Side-chain variation in a minibinder directed at a putative Longimicrobium nuclease

The target was a putative nuclease of a putative toxin-antitoxin system from Longimicrobium.

Target sequence: MRFLADENVSALSVTLLRAANLDIESVAELAPGSADTDVLALARATGRVLITQDRDFGELIYYRGAPAPRAVIYIRRGPADLTAVGHAVAALVNSTELEITGYFTVVYEDRIRQRRLPS

Starting binder sequence: QPRYAPGEDYFIFEFDLRFDARGRLTSYTANLVVNLRGVRHPFEFRFTAAELRRMGIRPRRFTRRLVRLAAAGDVPAIYALARAVRRAQ

Folding the sequences together gives this model.
Amino acid sequence: MRFLADENVSALSVTLLRAANLDIESVAELAPGSADTDVLALARATGRVLITQDRDFGELIYYRGAPAPRAVIYIRRGPADLTAVGHAVAALVNSTELEITGYFTVVYEDRIRQRRLPS
Amino acid sequence: QPRYAPGEDYFIFEFDLRFDARGRLTSYTANLVVNLRGVRHPFEFRFTAAELRRMGIRPRRFTRRLVRLAAAGDVPAIYALARAVRRAQ
């Protein structure tokens, strides 16, 4: 499973996920300043799961008809903990109770919500 | 907002997993709407962790089963499953 981190995902979280042997690319490294629609297009074109802390991707996919990538992981954790995204994604990847592919996944402190992506 | 044409068959599936402070699953809720030939069929499946263990239900497997039935438009099978789950709870 391969990942694309949105620009607002901390460099520390990207480093943690790479140290855990995850194949992750970062918009901050590859294409800084990209609009959300271009980030979606990049995730889709590369077959990467999008990781973001930006609430706007759900609106783009579900309400504005942007083509979905293979999965989205939206982390709703405060920005003060630069490792929060890294730990949340690592836990999600190791879970046996969840399927990532085909879903828009929202991760909270004590709750995970998933919605099936449009085909 | 799924963008569906009038009369188009579709389904909407959402689910919710809740955890305690130790990261243990405490509940699983699945909400499914199947729209088939203009008729909406809503379903809700709600389980505590104790029910999941007692009934031998794994959320990942149950989710896959629901998605497969919905994609096939097999609404009678989903109603039968809902009745079986309710009886076992």

All binding outcomes were computed from predicted structures, and nothing was measured.

The first trial introduced E14D and D16K into the starting binder, which served as the initial template (the best design so far), and predicted affinity was far lower. Both positions lay on the binder's first strand. D14 preserved the salt bridge to target R115, whereas K16 lost the one to target R111 and lay against both R111 and R113. Placing a positive charge beside these arginines was the likelier cause, although the mutations were not tested separately.

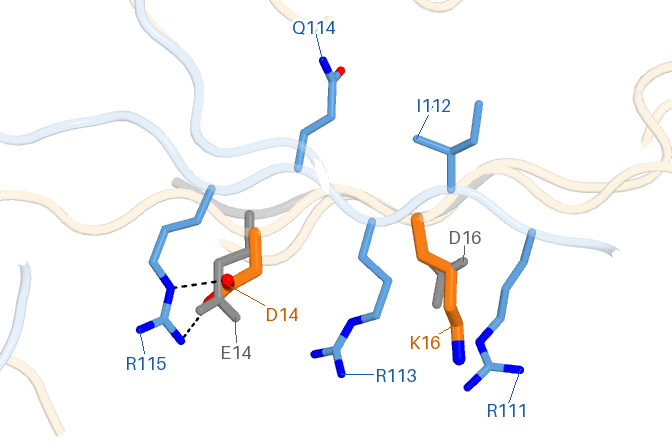
D16K and E14D beside target R111, R113 and R115, with old side chains in gray, new ones in orange and target residues in blue. Only one of the repeated predictions is pictured each time, with dashes for its possible hydrogen bonds; a bond that most other predictions lack is treated as absent in the text.

The second trial combined R3N with F13L and was predicted to strengthen binding. In a binder loop, R3 had only grazed target G65, while N3 hydrogen-bonded to the backbone of target I61 and rested against Y62. Binder P2 also gained contact with target Y63. On the strand, L13 kept the backbone hydrogen bond to target R116. The contacts suggested a better-seated loop, without excluding a contribution from L13, and both mutations entered the template.

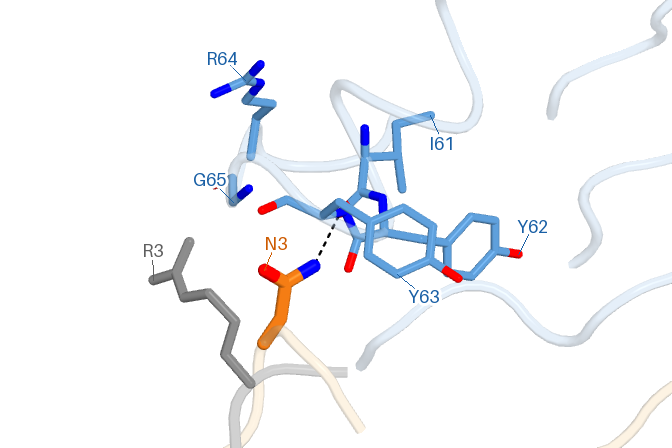
R3N beside the target segment from I61 to G65.

In the third trial, L25V lowered predicted affinity. The leucine, in a binder loop, had made marginal contact with target E97, and the valine packed against that residue more fully. This closer contact did not explain the decline.

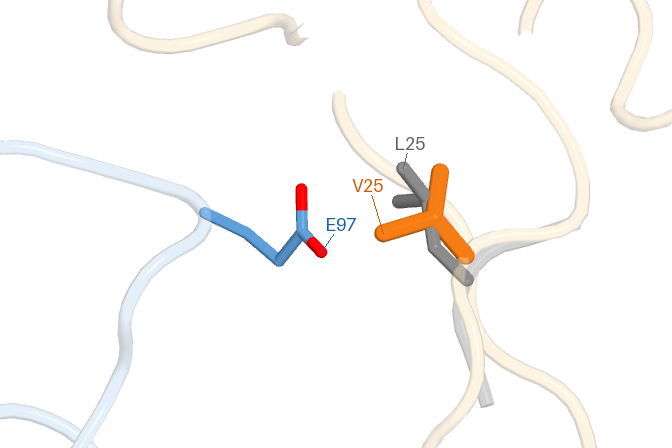
L25V beside target E97.

With I12W and F15Y, both on the first strand, the fourth trial was predicted to bind far worse. W12 gave up a light contact with target R115, while Y15 retained the contacts with target Y103 and Q114 and added a hydrogen bond to Q114. Binder E14 gained a salt bridge to target R113, but binder P2 and N3 lost their hold on target I61, Y62 and Y63, which may have outweighed these gains.

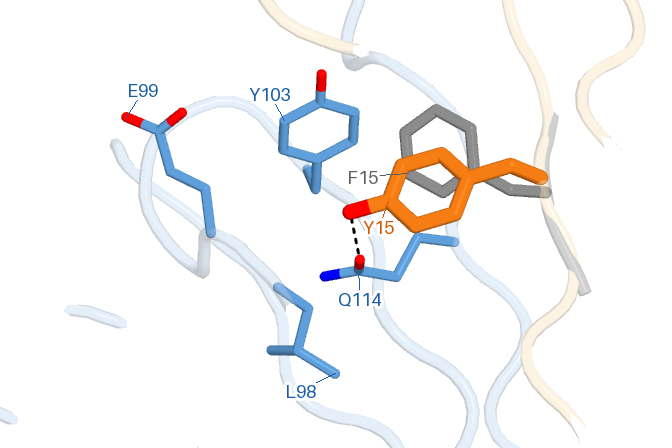
F15Y among target L98, E99, Y103 and Q114.

The fifth trial, N3M with F11E, was predicted to weaken binding. Methionine lacks the amide of asparagine, and M3 lay against target Q114 and R115 instead of engaging I61 and Y62. On the strand, E11 scarcely reached target R116, against which the phenylalanine ring had packed. Either loss could have mattered, even though binder L13 now packed against that arginine.

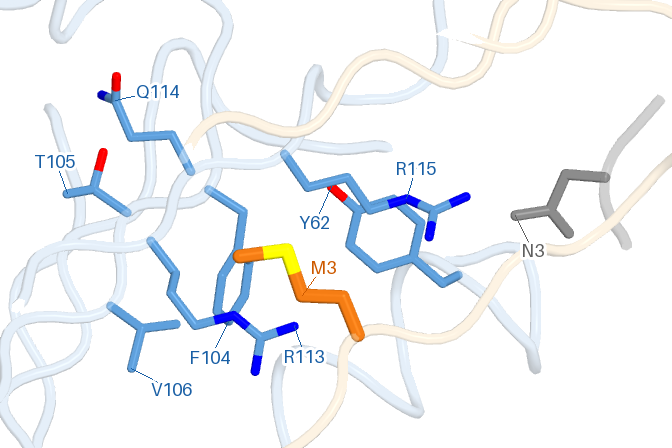
N3M with target Y62, Q114 and R115, the old binder superimposed on the new pose.

F19Y alone made up the sixth trial, and predicted affinity was higher. Like phenylalanine, the tyrosine formed a backbone hydrogen bond from the strand to target D110 and packed against D110 and I112. Binder L17 gained contact with target E97, while binder N3 lost contact with target Y62. The added hydroxyl had no evident partner, so the benefit may have come from a small adjustment in packing. The mutation was carried forward.

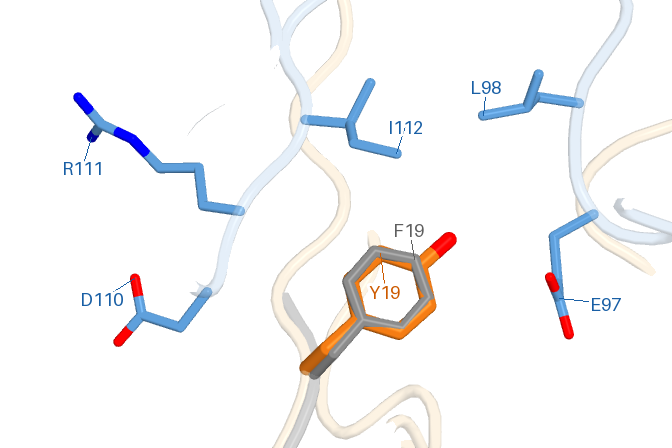
F19Y with target E97, D110 and I112.

The seventh trial tested E14T, which was predicted to bind worse than the template. Threonine still touched target R115 but, being uncharged, could not keep the glutamate's salt bridge. New contacts from binder P2 to target Y62 and from binder T63 to target Y103 apparently did not compensate in this background.

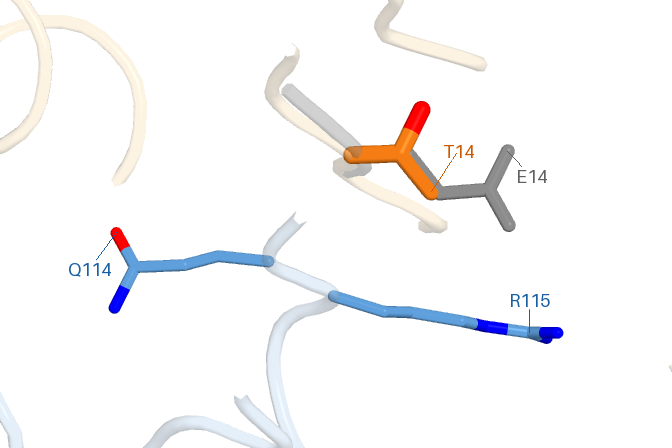
E14T beside target Q114 and R115.

In the eighth trial, L17P and R64V were predicted to weaken binding greatly. The binder could not be placed reliably, leaving only the former contacts to interpret. L17 had formed a backbone hydrogen bond with target I112, and R64, on the binder's second helix, a salt bridge with target E99. Proline lacks an amide hydrogen and fits strands poorly, so disrupted strand pairing was a plausible cause.

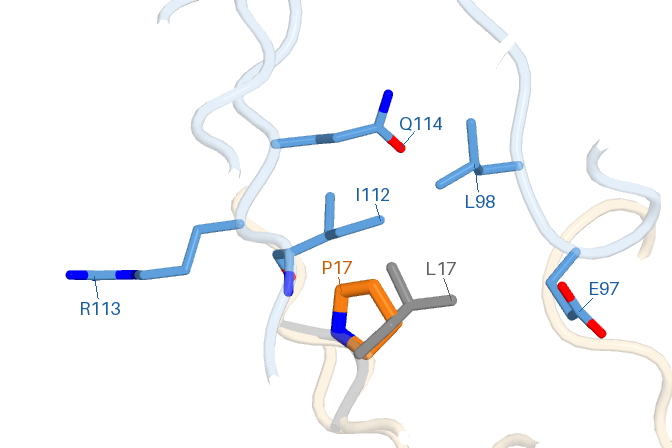
L17P with target E97, L98 and I112, the variant superimposed on the earlier design's pose.

The ninth trial paired L13R with R18K and gave a far lower predicted affinity. No dependable model of the complex emerged. In the template, L13 had bonded through its backbone to target R116, and R18 had lain against target R111. An arginine at position 13 might have been repelled by R116, but its effect could not be separated from that of the lysine.

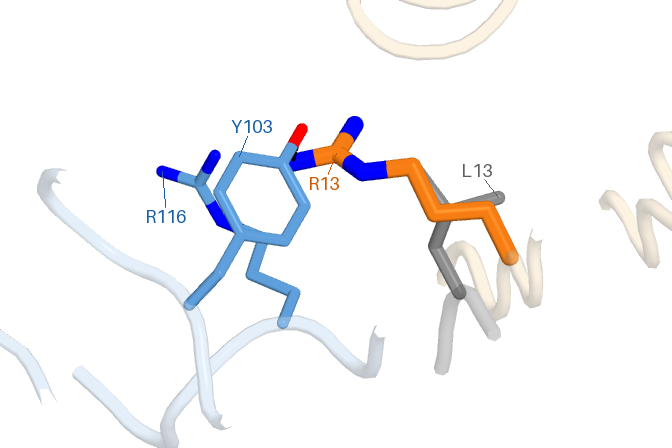
L13R beside target Y103 and R116.

The variant of the tenth trial, carrying L13N and Y19R, was predicted to bind far worse, and its position on the target was uncertain. The replaced residues had held the two ends of the paired strand, at target R116 and D110. Asparagine is less suited to strands than leucine, and arginine removed the ring that had covered target I112, so either mutation may have loosened the pairing.

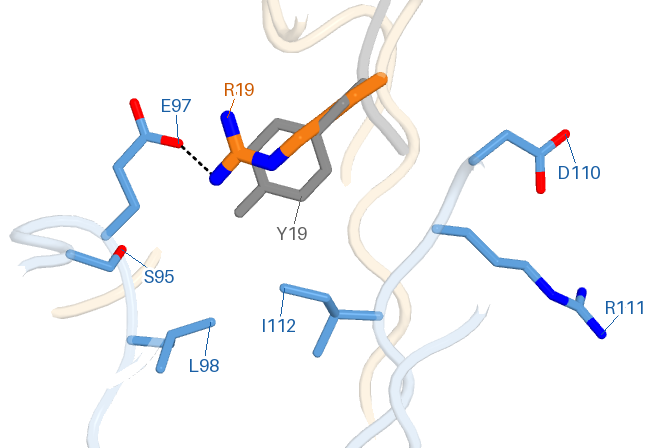
Y19R with target D110, R111 and I112.

The eleventh trial, R64K in the second helix, was predicted to weaken binding. Lysine retained both the packing and the salt bridge with target E99, and binder P59 and R60 gained interactions with target E97 and E99, respectively. Arginine offers more hydrogen-bonding options than lysine, but the contacts themselves did not account for the result.

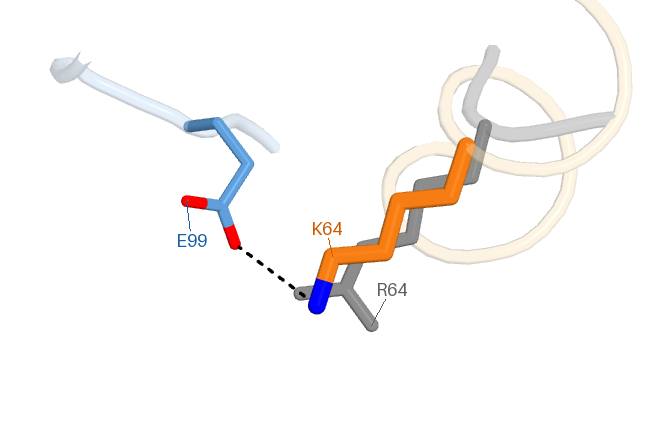
R64K beside target E99.

Y4L, F15Q and V67L together formed the twelfth trial and raised predicted affinity. In the loop, L4 lost the tyrosine's faint contacts with target P118 and S119. Q15 no longer touched target Y103, but kept the backbone bond to Q114 and added a further hydrogen bond to it. On the second helix, the longer L67 packed against target R116, which valine had only brushed. Binder L17 also reached target L98, and binder R60 formed a salt bridge with target E99, while binder N3 and F11 lost contacts. Closer engagement of the strand and helix may have outweighed those losses. No single mutation could be credited, and all three joined the template.

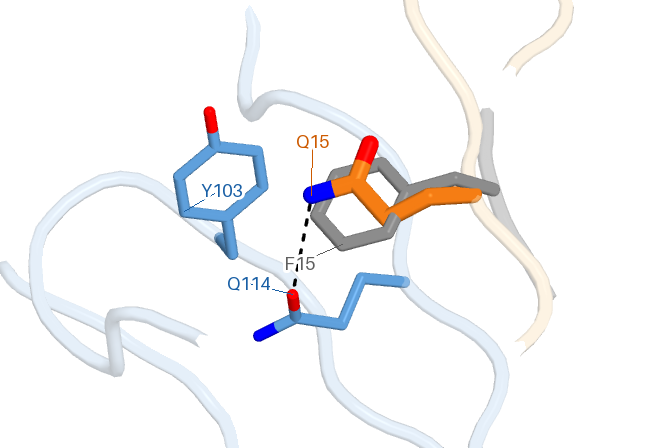
F15Q beside target Y103 and Q114.

In the thirteenth trial, N3E and R64G left predicted affinity about the same. Neither new residue made lasting contact with the target. N3 had by then been only weakly engaged, but glycine removed the salt bridge to target E99. New hydrogen bonds from binder I12 to target Y103 and from binder R60 to target T96 may have offset this loss. The template was kept.

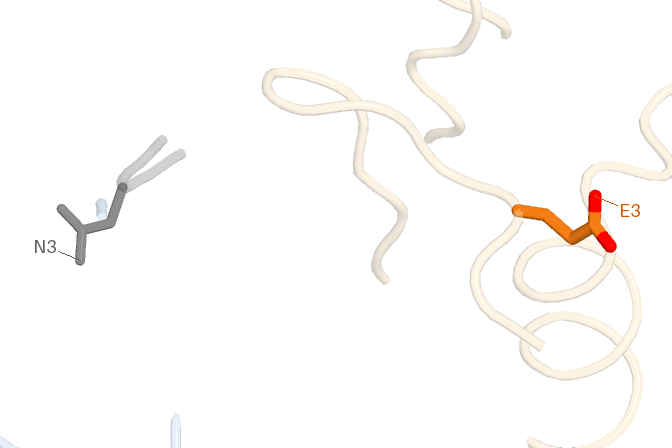
N3E, the old binder superimposed on the new pose, with no target residue near enough to be drawn.

The fourteenth trial combined N3L, Q15R and R18K, and predicted binding was much weaker. L3 had no stable target contact, while R15 and K18 preserved their predecessors' contacts with target Q114 and R111. Elsewhere, binder D16 shifted its packing from target R111 to R113, and binder L17 and R60 lost interactions with target E97. Extra positive charge near an arginine-rich target strand may have contributed.

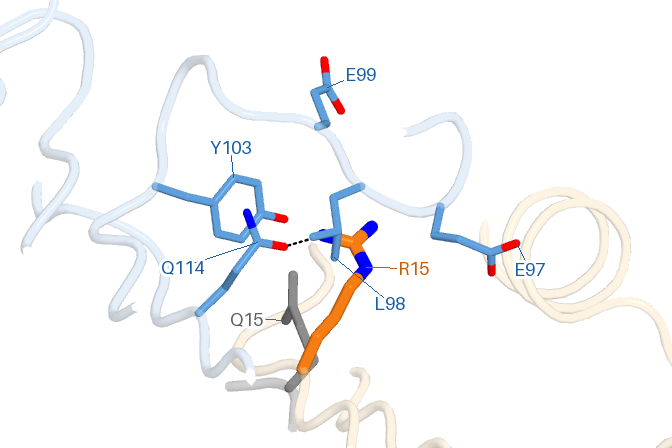
Q15R with target E97, Y103 and Q114.

For the fifteenth trial, comprising L17Y, R18W and R60P, predicted affinity fell sharply. The binder shifted, and Y17 formed its backbone bond with target Q114 rather than I112, while binder L13 and Q15 lost theirs, suggesting a slip in strand register. W18 lay across target R111 and R113. In the helix, P60 retained none of the arginine's contacts with the target loop from T96 to E99.

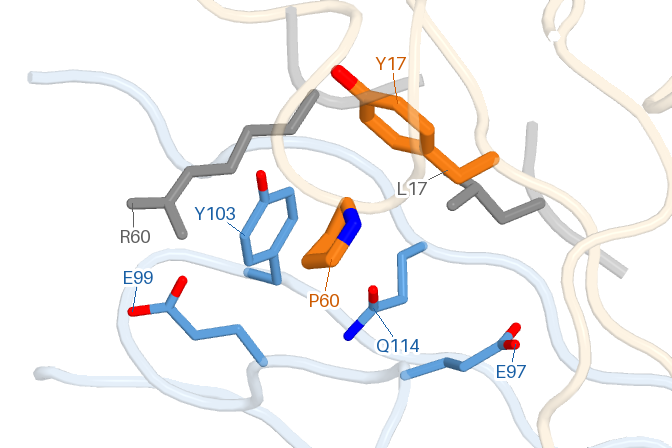
L17Y and R60P with target E97, E99, Y103 and Q114, the old binder superimposed on the new pose.

R18D and L25N, in the sixteenth trial, were predicted to weaken binding severely, and no trustworthy binding arrangement was obtained. R18 had packed against target R111 despite their like charges, so charge alone would have favored aspartate. The long arginine side chain may have mattered more, or replacing L25, which hardly met target E97, may have disturbed the binder's own fold.

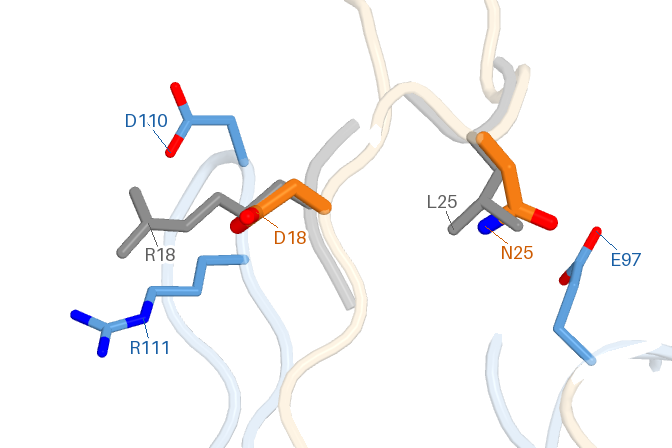
R18D and L25N with target E97, D110 and R111, the variant superimposed on the earlier design's pose.

The seventeenth trial joined E14T to R60L and was predicted to bind about as well as the template, which was retained. The salt bridges to target R115 and E99 were lost, yet T14 still touched R115, and L60 kept the packing along target T96 to E99 and the backbone bond to E97. Binder Y19 gained a hydrogen bond to target E97. Packing at position 60 therefore seemed more important than charge.

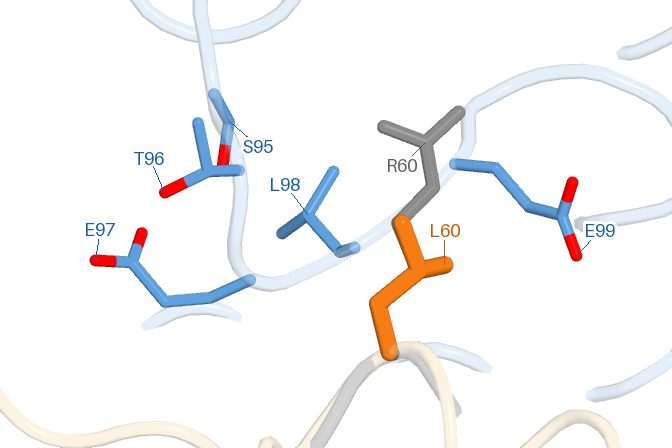
R60L beside the target loop from S95 to E99.

The eighteenth trial introduced R18K and P59S, and predicted affinity was far lower. Locally little changed, since K18 remained against target R111 and S59, in the second helix, still only skimmed target E97. The binder as a whole moved, however, gaining contacts with target R116 while its L17 and R60 lost interactions with target E97 or L98. A poorer fit against that loop was a possible explanation.

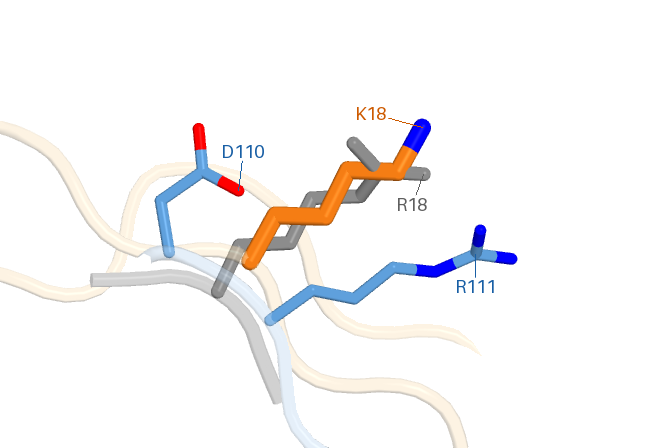
R18K beside target D110 and R111.

The best design overall was that of the twelfth trial. It carried R3N, Y4L, F13L, F15Q, F19Y and V67L, had a confidently modelled interface, and was predicted to bind far better than the starting binder.

Final binder sequence: QPNLAPGEDYFILEQDLRYDARGRLTSYTANLVVNLRGVRHPFEFRFTAAELRRMGIRPRRFTRRLLRLAAAGDVPAIYALARAVRRAQ

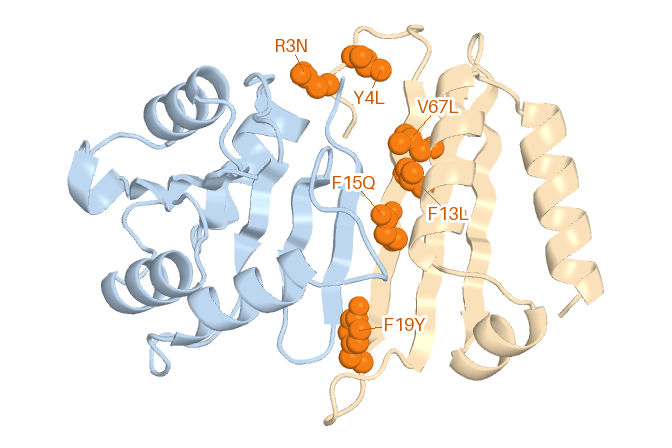
The whole final complex, with the target in pale blue, the binder in pale orange and side chains that differ from the start as orange spheres.

Taken together, the predictions favored a binder strand whose positions 13, 15, 17 and 19 paired through the backbone with target R116, Q114, I112 and D110. The best design held leucine at 13 and 17, a hydrogen-bonding glutamine at 15 and tyrosine at 19, although only the tyrosine's benefit was isolated. Acidic side chains at binder positions 14 and 16 suited target R115 and R111, with threonine at 14 unfavorable alone but tolerated alongside R60L in a later template. Arginine appeared preferable at 18 despite the nearby like charge, since every variant replacing it fared far worse, though always with other mutations present.

On the binder's second helix, the predictions favored a side chain at 60, arginine or leucine, able to pack along target T96 to E99, and the best design placed L67 against target R116. At 64, arginine was preferred to lysine, but its salt bridge was dispensable in one combination. The changes to avoid, judged from combined mutations, were proline at 17 or 60, added positive charge along the pairing strand, and bulky substitutions accompanied by a slipped register or lost loop contacts.